Researcher: The target is the beta subunit of biphenyl dioxygenase from Alcaligenaceae: MLQDISQFIFREAKLLDDRDYEAWLGLFEPDGLYVVPLAGEADGGRQAAIVRDNQAAREERVHHLQNHWFPAQQPPSRTLHFVSNVLGQESDGIWRVSTSQMIYETREGDWTQVGLGELRSIVARIDYQLRITPDGLRIREKRVLLLNAASWQQNLAFIY

The starting design is a 67-residue minibinder: ESRFKKLKDEKEDGDFVYYIYKEEDSNNYAIYIYDKNDPDTFYFISIVGDDEKEVKEIIKQVIKLLQ

A model of the two together, with the target as the first chain:
Amino acid sequence: MLQDISQFIFREAKLLDDRDYEAWLGLFEPDGLYVVPLAGEADGGRQAAIVRDNQAAREERVHHLQNHWFPAQQPPSRTLHFVSNVLGQESDGIWRVSTSQMIYETREGDWTQVGLGELRSIVARIDYQLRITPDGLRIREKRVLLLNAASWQQNLAFIY
Amino acid sequence: ESRFKKLKDEKEDGDFVYYIYKEEDSNNYAIYIYDKNDPDTFYFISIVGDDEKEVKEIIKQVIKLLQ
């Protein structure tokens, strides 16, 4: 029930923080979407989004996080997700869930440099549509509504 | 092997450089952007657009926000 929903979302957060991206990809249904809209466009419509990943785009994003083809991908980000305010409602086999999340992020190399080692925080409403399947819950949509528009400007070298 | 194929050679918009890729037989685009003044930062953007013109307008909006 709602406790199962919370455990699923906590597990997603742990997979991301552990950089277990193959398992993270497996949380989505094939037609699932990972969406990060631009700030100020909360309701409906096909507003501009900086991320609207279908399966192929999620796979590409994970590929870049696991491979270092550009110098700008170094050092990789390390994150810690904190998930709260999990509220949800089920209808017709789909849980519609709202959460509040705080994500602390740092780039791995920042700690080793004198005078550097910045810990950044990202605050977002993260809403999910979770489909109930025989094999467990699957993400139909993960939508990340950043509290501060500047937060999405801080690099997409990690997954919210 | 990537499902996104290069659609355009490198483009510039001010201090930003970007590349457009497209998934075959779909309206899904993958965009890579970096700031020439901050080469350690790179952005990977995914967009759904009806055509390349719409996608370029969205890219302009994204770059404006990065400034």
């Amino acid at each position: 029930m709602l406790q199962d929903i919370s455990q699923f979302i906590f597990r997603e957060a742990k997979l991301l923080d552990d950089r277990d991206y193959e398992a993270w990809l497996g949380l989505f249904e094939p037609d699932g979407l990972y969406v990060v809209p631009l700030a100020g466009e909360a309701d409906g419509g096909r507003q501009a989004a900086i991320v609207r990943d279908n399966q192929a785009a999620r796979e590409e994003r994970v590929h870049h996080l696991q491979n270092h083809w550009f110098p700008a991908q170094q050092p990789p980000s390390r994150t810690l997700h904190f998930v709260s305010n999990v509220l949800g409602q089920e209808s017709d086999g789909i849980w519609r869930v709202s959460t509040s999340q705080m994500i602390y992020e740092t780039r791995e190399g920042d700690w080793t440099q004198v005078g550097l080692g910045e810990l950044r925080s990202i605050v977002a409403r993260i809403d999910y549509q979770l489909r109930i399947t025989p094999d467990g819950l699957r993400i139909r949509e993960k939508r990340v509504l950043l509290l501060n528009a500047a937060s999405w400007q801080q690099n997409l070298a990690f997954i919210y | 092997e990537s499902r996104f194929k290069k659609l355009k050679d490198e483009k510039e918009d001010g201090d930003f450089v970007y590349y457009i890729y497209k998934e075959e037989d779909s309206n899904n685009y993958a965009i890579y952007i970096y700031d020439k003044n901050d080469p350690d930062t790179f952005y990977f953007i995914s967009i759904v657009g009806d055509d390349e013109k719409e996608v370029k307008e969205i890219i302009k909006q994204v770059i404006k926000l990065l400034q």

Where does it sit?

Modeller: The structures and binding outcomes here all come from computation, with nothing measured. The binder's fifth strand runs along a target strand, with binder Ser46 making backbone hydrogen bonds to target Ile50 and Arg52. The binder's N-terminal loop, Tyr32 and Phe44 meet a target helix bearing Ala56, Ala57, Glu60, Arg61 and His64. Binder Phe42 rests on target Phe70, and the end of the binder's helix reaches target Leu38, Trp152 and Gln153.

Researcher: What happens with Asn28→Asp and Phe42→Met in the binder?

Modeller: The pair outperforms the starting design in silico and becomes the running best. Asn28, on the fourth strand, only grazes target Asn54, whereas Asp28 hydrogen-bonds to it and forms a salt bridge with target Arg52. In the loop, Met42 packs against target Phe70 as the phenylalanine does. The new polar contacts are a plausible source of the gain, but neither substitution is tested alone.

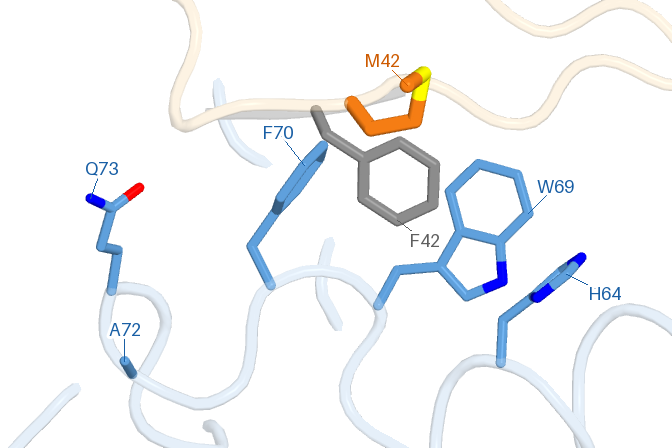
Phe42→Met near target His64, Phe70 and Ala72, with the old side chain in gray, the new one in orange and target residues in blue. In every panel, a dashed line is a polar contact in that particular model; the discussion ignores those that don't recur across predictions.

Researcher: What about Ser2→Leu with Ala30→Val?

Modeller: Predicted binding is stronger, so both join the running best. In the N-terminal loop, Leu2 gives up serine's hydrogen bond to target Glu60 and merely brushes that residue. On the fourth strand, Val30 lightly touches target Ala57, where alanine has no steady contact. Both add nonpolar surface, but such faint contacts do little to explain the gain.

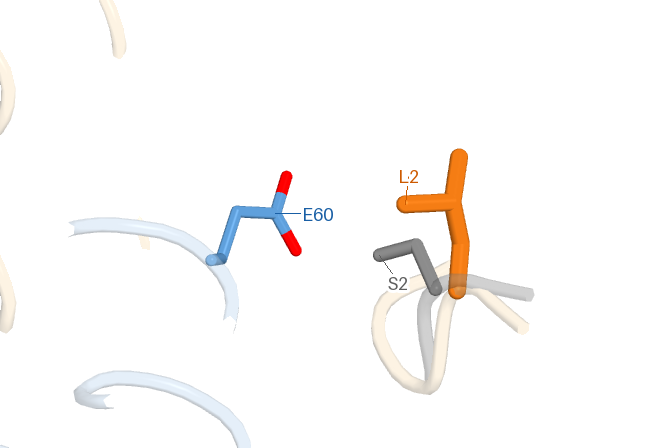
Ser2→Leu beside target Glu60.

Researcher: And Glu1→Ser with Phe44→Leu?

Modeller: This step is superior by the score, and both substitutions are carried forward. Glu1 has no steady contact, while Ser1 hydrogen-bonds to target Glu60; removing a negative charge near that carboxylate may also help. Leu44 retains phenylalanine's packing on target Glu60, Arg61 and His64, and its backbone hydrogen bond to Arg61.

The surroundings adjust as well. Binder Leu2 now packs on target Trp69, and binder Tyr19 on target Phe70. Binder Tyr32 trades its hydrogen bond to target His64 for packing on Glu60. The smaller leucine may let its neighbours settle differently, though the serine could contribute too.

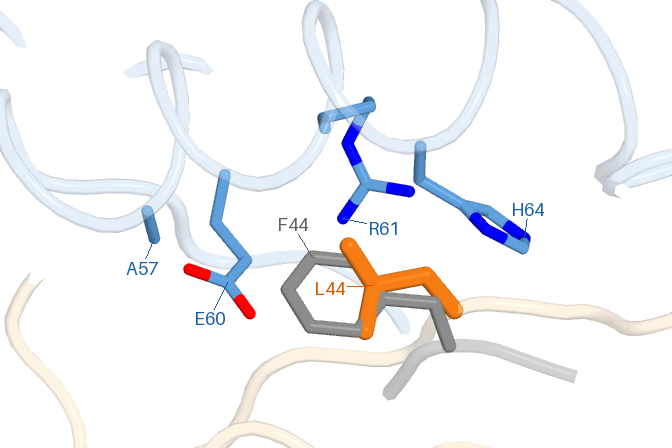
Phe44→Leu among target Ala57, Glu60, Arg61 and His64.

Researcher: How do Thr41→Arg and Leu65→Val fare?

Modeller: They are predicted to destabilize the complex greatly, and neither is kept. Thr41 packs on target Gln73, but arginine finds no steady partner from that loop. On the helix, Leu65 lightly touches target Leu38, Ala149 and Trp152 through Gln154, while Val65 packs on Leu38 alone. The packing just gained by binder Leu2, Tyr19 and Tyr32 also disappears, which may outweigh a few new contacts elsewhere.

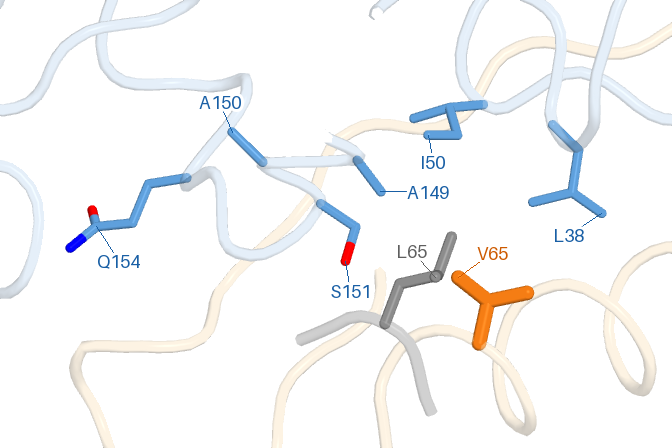
Leu65→Val near target Leu38, Ile50, Ala149 and Gln154.

Researcher: What comes of Asp40→Asn and Gln61→Glu?

Modeller: The pair underperforms the running best in silico and is dropped. Asn40 preserves the loop's backbone hydrogen bond to target Gln74. On the binder's helix, Gln61 packs against target Leu38, but Glu61 hardly reaches it, perhaps because a charge is poorly suited to that nonpolar neighbour. Binder Met42 and Leu44 also each lose a contact with target His64.

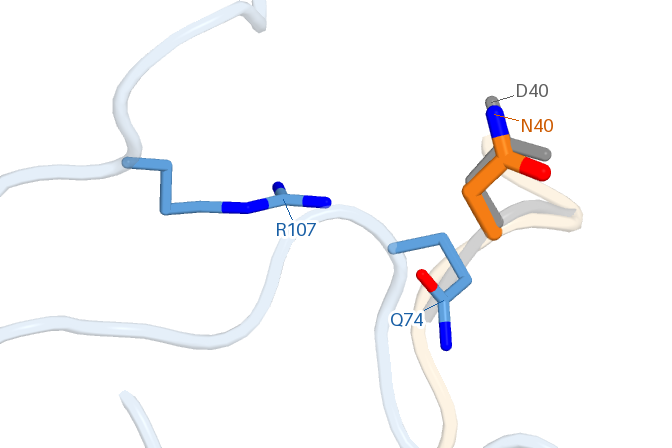
Asp40→Asn beside target Gln74 and Arg107.

Researcher: Suppose Gln61→Glu comes with Ile59→Thr instead?

Modeller: That is inferior by the score, so the running best stands. Neither isoleucine nor threonine at binder position 59 holds a target contact, and Glu61 loses touch with target Leu38. Two losses sharing this glutamate suggest that neutral glutamine fits better, although threonine might separately disturb the binder's helix.

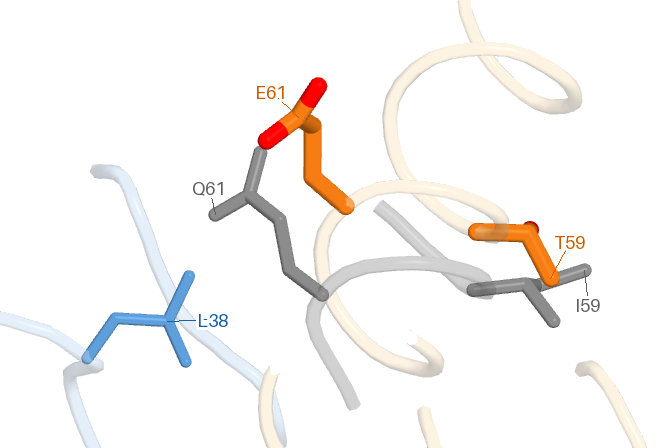
Gln61→Glu and Ile59→Thr, with target Leu38.

Researcher: What is the effect of Ile47→Val and Glu54→Leu?

Modeller: Predicted binding is weaker, and both are set aside. Ile47, on the fifth strand, skims target Ala49 and Ile50, while Glu54, on the helix, skims target Arg46. Neither replacement keeps a steady contact. Losing an acid near that arginine could matter, but the original contacts are too light to settle the cause.

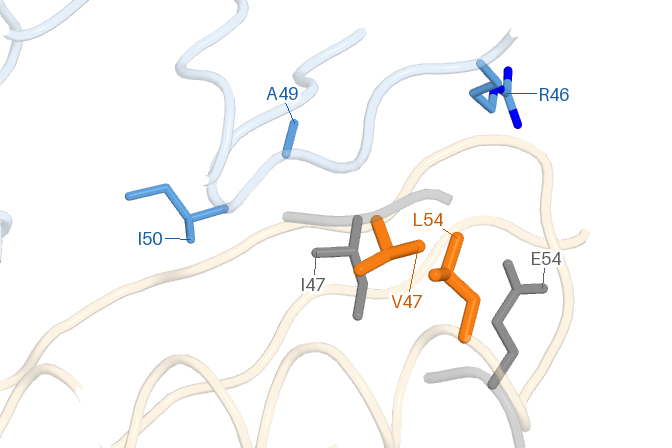
Ile47→Val and Glu54→Leu near target Arg46, Ala49 and Ile50.

Researcher: How about Asp28→Glu with Val48→Ala?

Modeller: The design underperforms in silico, leaving the running best unchanged. In the running best, Asp28 hydrogen-bonds to target Asn54, though its earlier salt bridge is absent. The longer Glu28 bonds to that residue's backbone and packs on Asn54 and Ala57, but brings its charge close to target Asp53. Repulsion there is a plausible cost. Ala48 still packs on target Arg52, with less side chain to offer than valine.

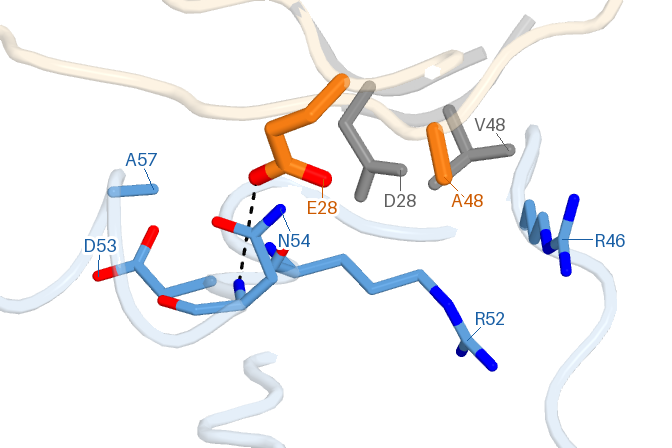
Asp28→Glu and Val48→Ala near target Arg52, Asp53, Asn54 and Ala57.

Researcher: And leucine at two positions, Met42→Leu and Ile47→Leu?

Modeller: Together they are predicted to destabilize the complex and are discarded. Leu42 packs on target His64 and Phe70, as methionine does, but lacks the backbone hydrogen bonds Met42 makes in the running best to His64 and Ala72. The flexible, unbranched methionine may let the loop lie closer. Leu47 stays peripheral, grazing target Ala49 and Arg52 in place of Ala49 and Ile50.

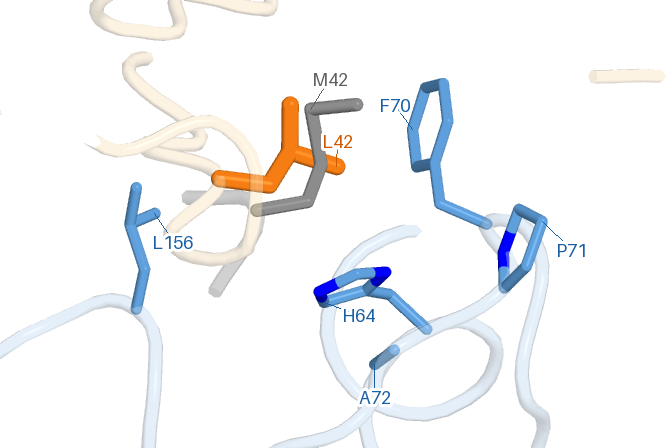
Met42→Leu near target His64, Phe70 and Ala72.

Researcher: What do Leu44→Ala and Glu54→Asp do?

Modeller: The result is far inferior by the score and is not kept. The complex has no reliable predicted arrangement, so the new contacts cannot be read. Alanine removes most of the side chain that lies against target Glu60, Arg61 and His64, probably leaving a gap. Aspartate keeps the negative charge but shortens a residue that only just reaches target Arg46, so it may share the cost.

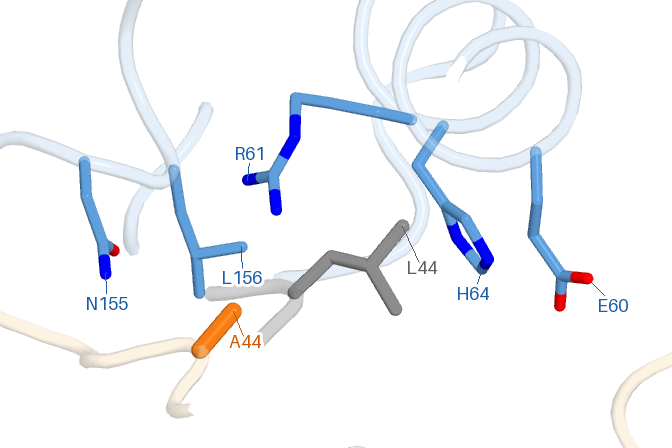
Leu44→Ala with target Glu60, Arg61 and His64.

Researcher: What if Asp40→Asn is paired with Leu65→Val?

Modeller: Predicted binding is weaker, and the running best stays. This time Asn40 exchanges the backbone bond to target Gln74 for hydrogen bonds to target Arg107 and Gln113. Val65 packs on target Trp152 in place of leucine's scattered light contacts. Meanwhile binder Tyr19 and Met42 both lose their packing on target Phe70, suggesting that the loop's new partners are a poor trade.

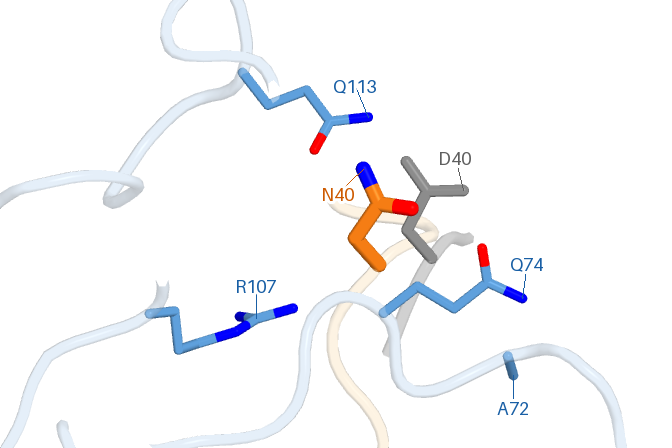
Asp40→Asn among target Ala72, Gln74, Arg107 and Gln113.

Researcher: How does Tyr19→Leu with Glu54→Val compare?

Modeller: It underperforms by a wide margin in silico, and neither substitution survives. Tyr19, on the third strand, packs on target Phe70, which leucine scarcely touches. A broad aromatic ring probably suits that exposed phenyl group better. Val54 grazes target Arg46 as glutamate does, but lacks its charge and tends to fit helices less well. The binder's Glu23 also loses its hydrogen bond to target Asn54.

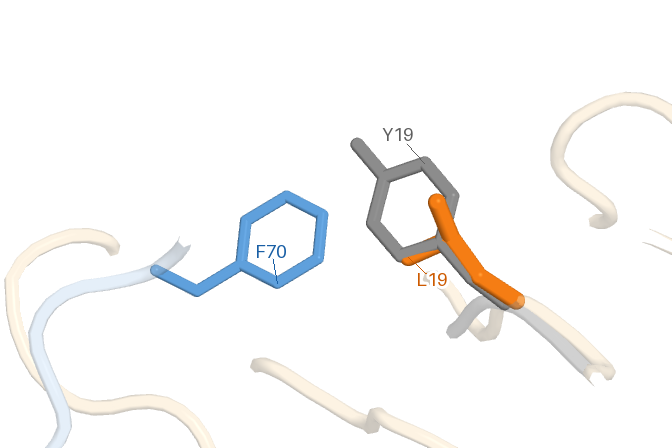
Tyr19→Leu beside target Phe70.

Researcher: And Arg3→His with Leu65→Val?

Modeller: This combination is inferior by the score and is dropped. His3 keeps arginine's packing on target Ala56 and adds packing and a hydrogen bond with target Glu59. Val65 packs on target Leu38 and Trp152 and makes a backbone hydrogen bond to Gln153. Both look better connected locally, yet binder Leu2, Tyr19 and Tyr32 lose packing on target Trp69, Phe70 and Glu60, respectively. Those more distant contacts may matter more.

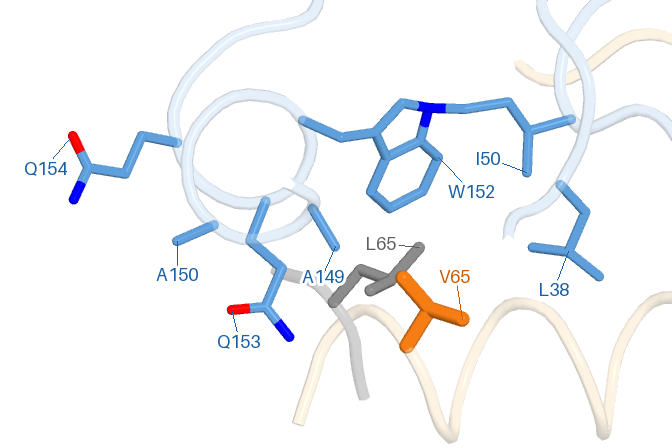
Leu65→Val near target Leu38, Trp152 and Gln153.

Researcher: What happens with Asp28→Asn and Ile47→Val?

Modeller: They are predicted to destabilize the complex, so the running best holds. Asn28 packs on target Asn54 without aspartate's hydrogen bond, and Val47 brushes target Ala49 but no longer Ile50. The same packing by binder Leu2, Tyr19 and Tyr32 is lost. Taken with the glutamate variant, this suggests that both aspartate's charge and its short reach are useful, though neither is isolated.

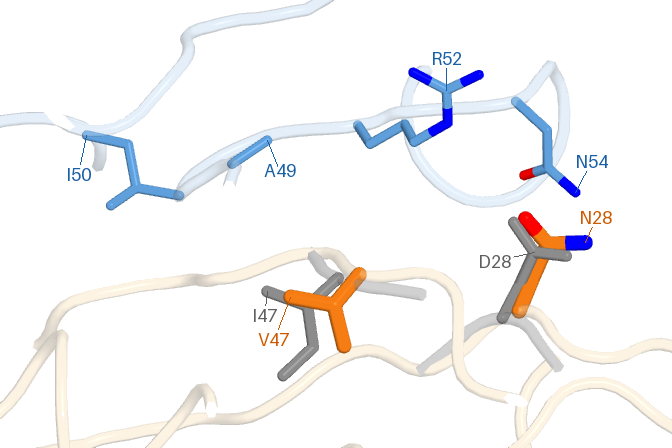
Asp28→Asn and Ile47→Val near target Ala49, Ile50, Arg52 and Asn54.

Researcher: What about Asp40→Ser and Ile45→Met?

Modeller: Predicted binding is weaker, and neither is adopted. Ser40 loses the backbone bond to target Gln74 and only skims Ala72, Gln73 and Arg107. On the fifth strand, Ile45 lightly touches target Ile50, Arg61 and Leu156, while methionine reaches just Ile50. As with both Asn40 variants, binder Met42 loses its backbone bond to target His64, so aspartate may help shape this loop.

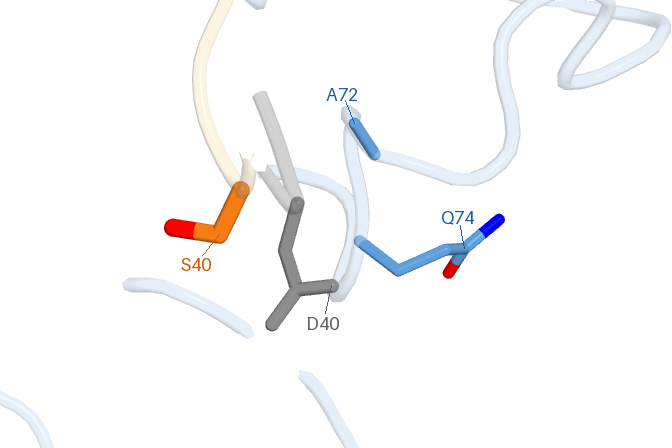
Asp40→Ser beside target Ala72 and Gln74.

Researcher: And Val30→Pro with Leu65→Lys?

Modeller: The pair is far inferior by the score and is discarded. No dependable binding arrangement emerges, leaving only general chemistry as a guide. Val30 lightly touches target Ala57 and Glu60, and proline, lacking a backbone NH, could disrupt the strand that carries it. Lys65 would put a charge where leucine borders target Leu38 and Trp152. Either could be responsible.

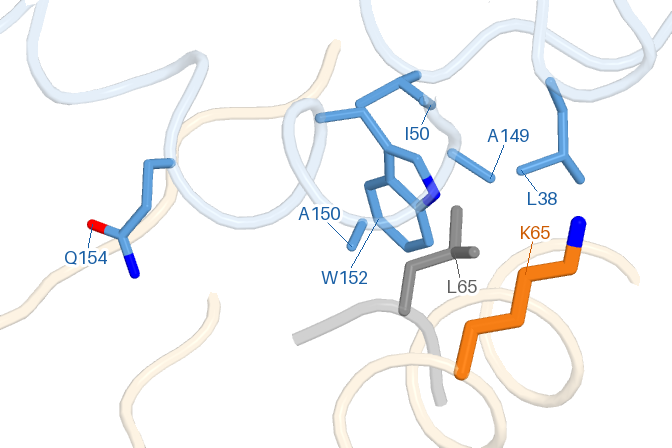
Leu65→Lys near target Leu38, Ile50 and Trp152.

Researcher: Which design is best overall?

Modeller: The one reached at the third step, carrying Glu1→Ser, Ser2→Leu, Asn28→Asp, Ala30→Val, Phe42→Met and Phe44→Leu. It far outperforms the starting design in silico, and its interface is predicted with confidence: SLRFKKLKDEKEDGDFVYYIYKEEDSNDYVIYIYDKNDPDTMYLISIVGDDEKEVKEIIKQVIKLLQ

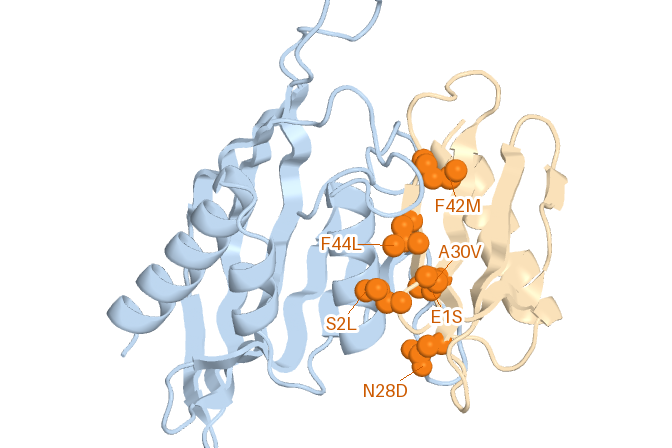
The whole final complex, with the target in pale blue, the binder in pale orange and side chains that differ from the start as orange spheres.

Researcher: So what does this target want from a binder?

Modeller: With the caveat that every substitution comes paired with another, the predictions favor hydrophobic cover for the target's helix and the loop after it. That means binder Leu44 against target Glu60, Arg61 and His64, binder Leu2 reaching target Trp69, and aromatic Tyr19 and Tyr32 with flexible Met42 around target Phe70. They favor short polar side chains at the hydrogen-bonding positions: binder Ser1 for target Glu60 and binder Asp28 for target Asn54. The best design also retains backbone pairing from binder Ser46 to target Ile50 and Arg52, and from binder Asp40 and Met42 to target Gln74 and Ala72.

On the binder, the predictions disfavor alanine at 44, losing the ring at 19, proline at 30, arginine at 41 and a longer acid at 28. They also disfavor charges at 61 or 65 near target Leu38, and replacing binder Asp40, Ile47, Glu54 or Leu65 with the residues tried. Above all, they favor preserving the packing around target Trp69 and Phe70 over adding contacts at the edges.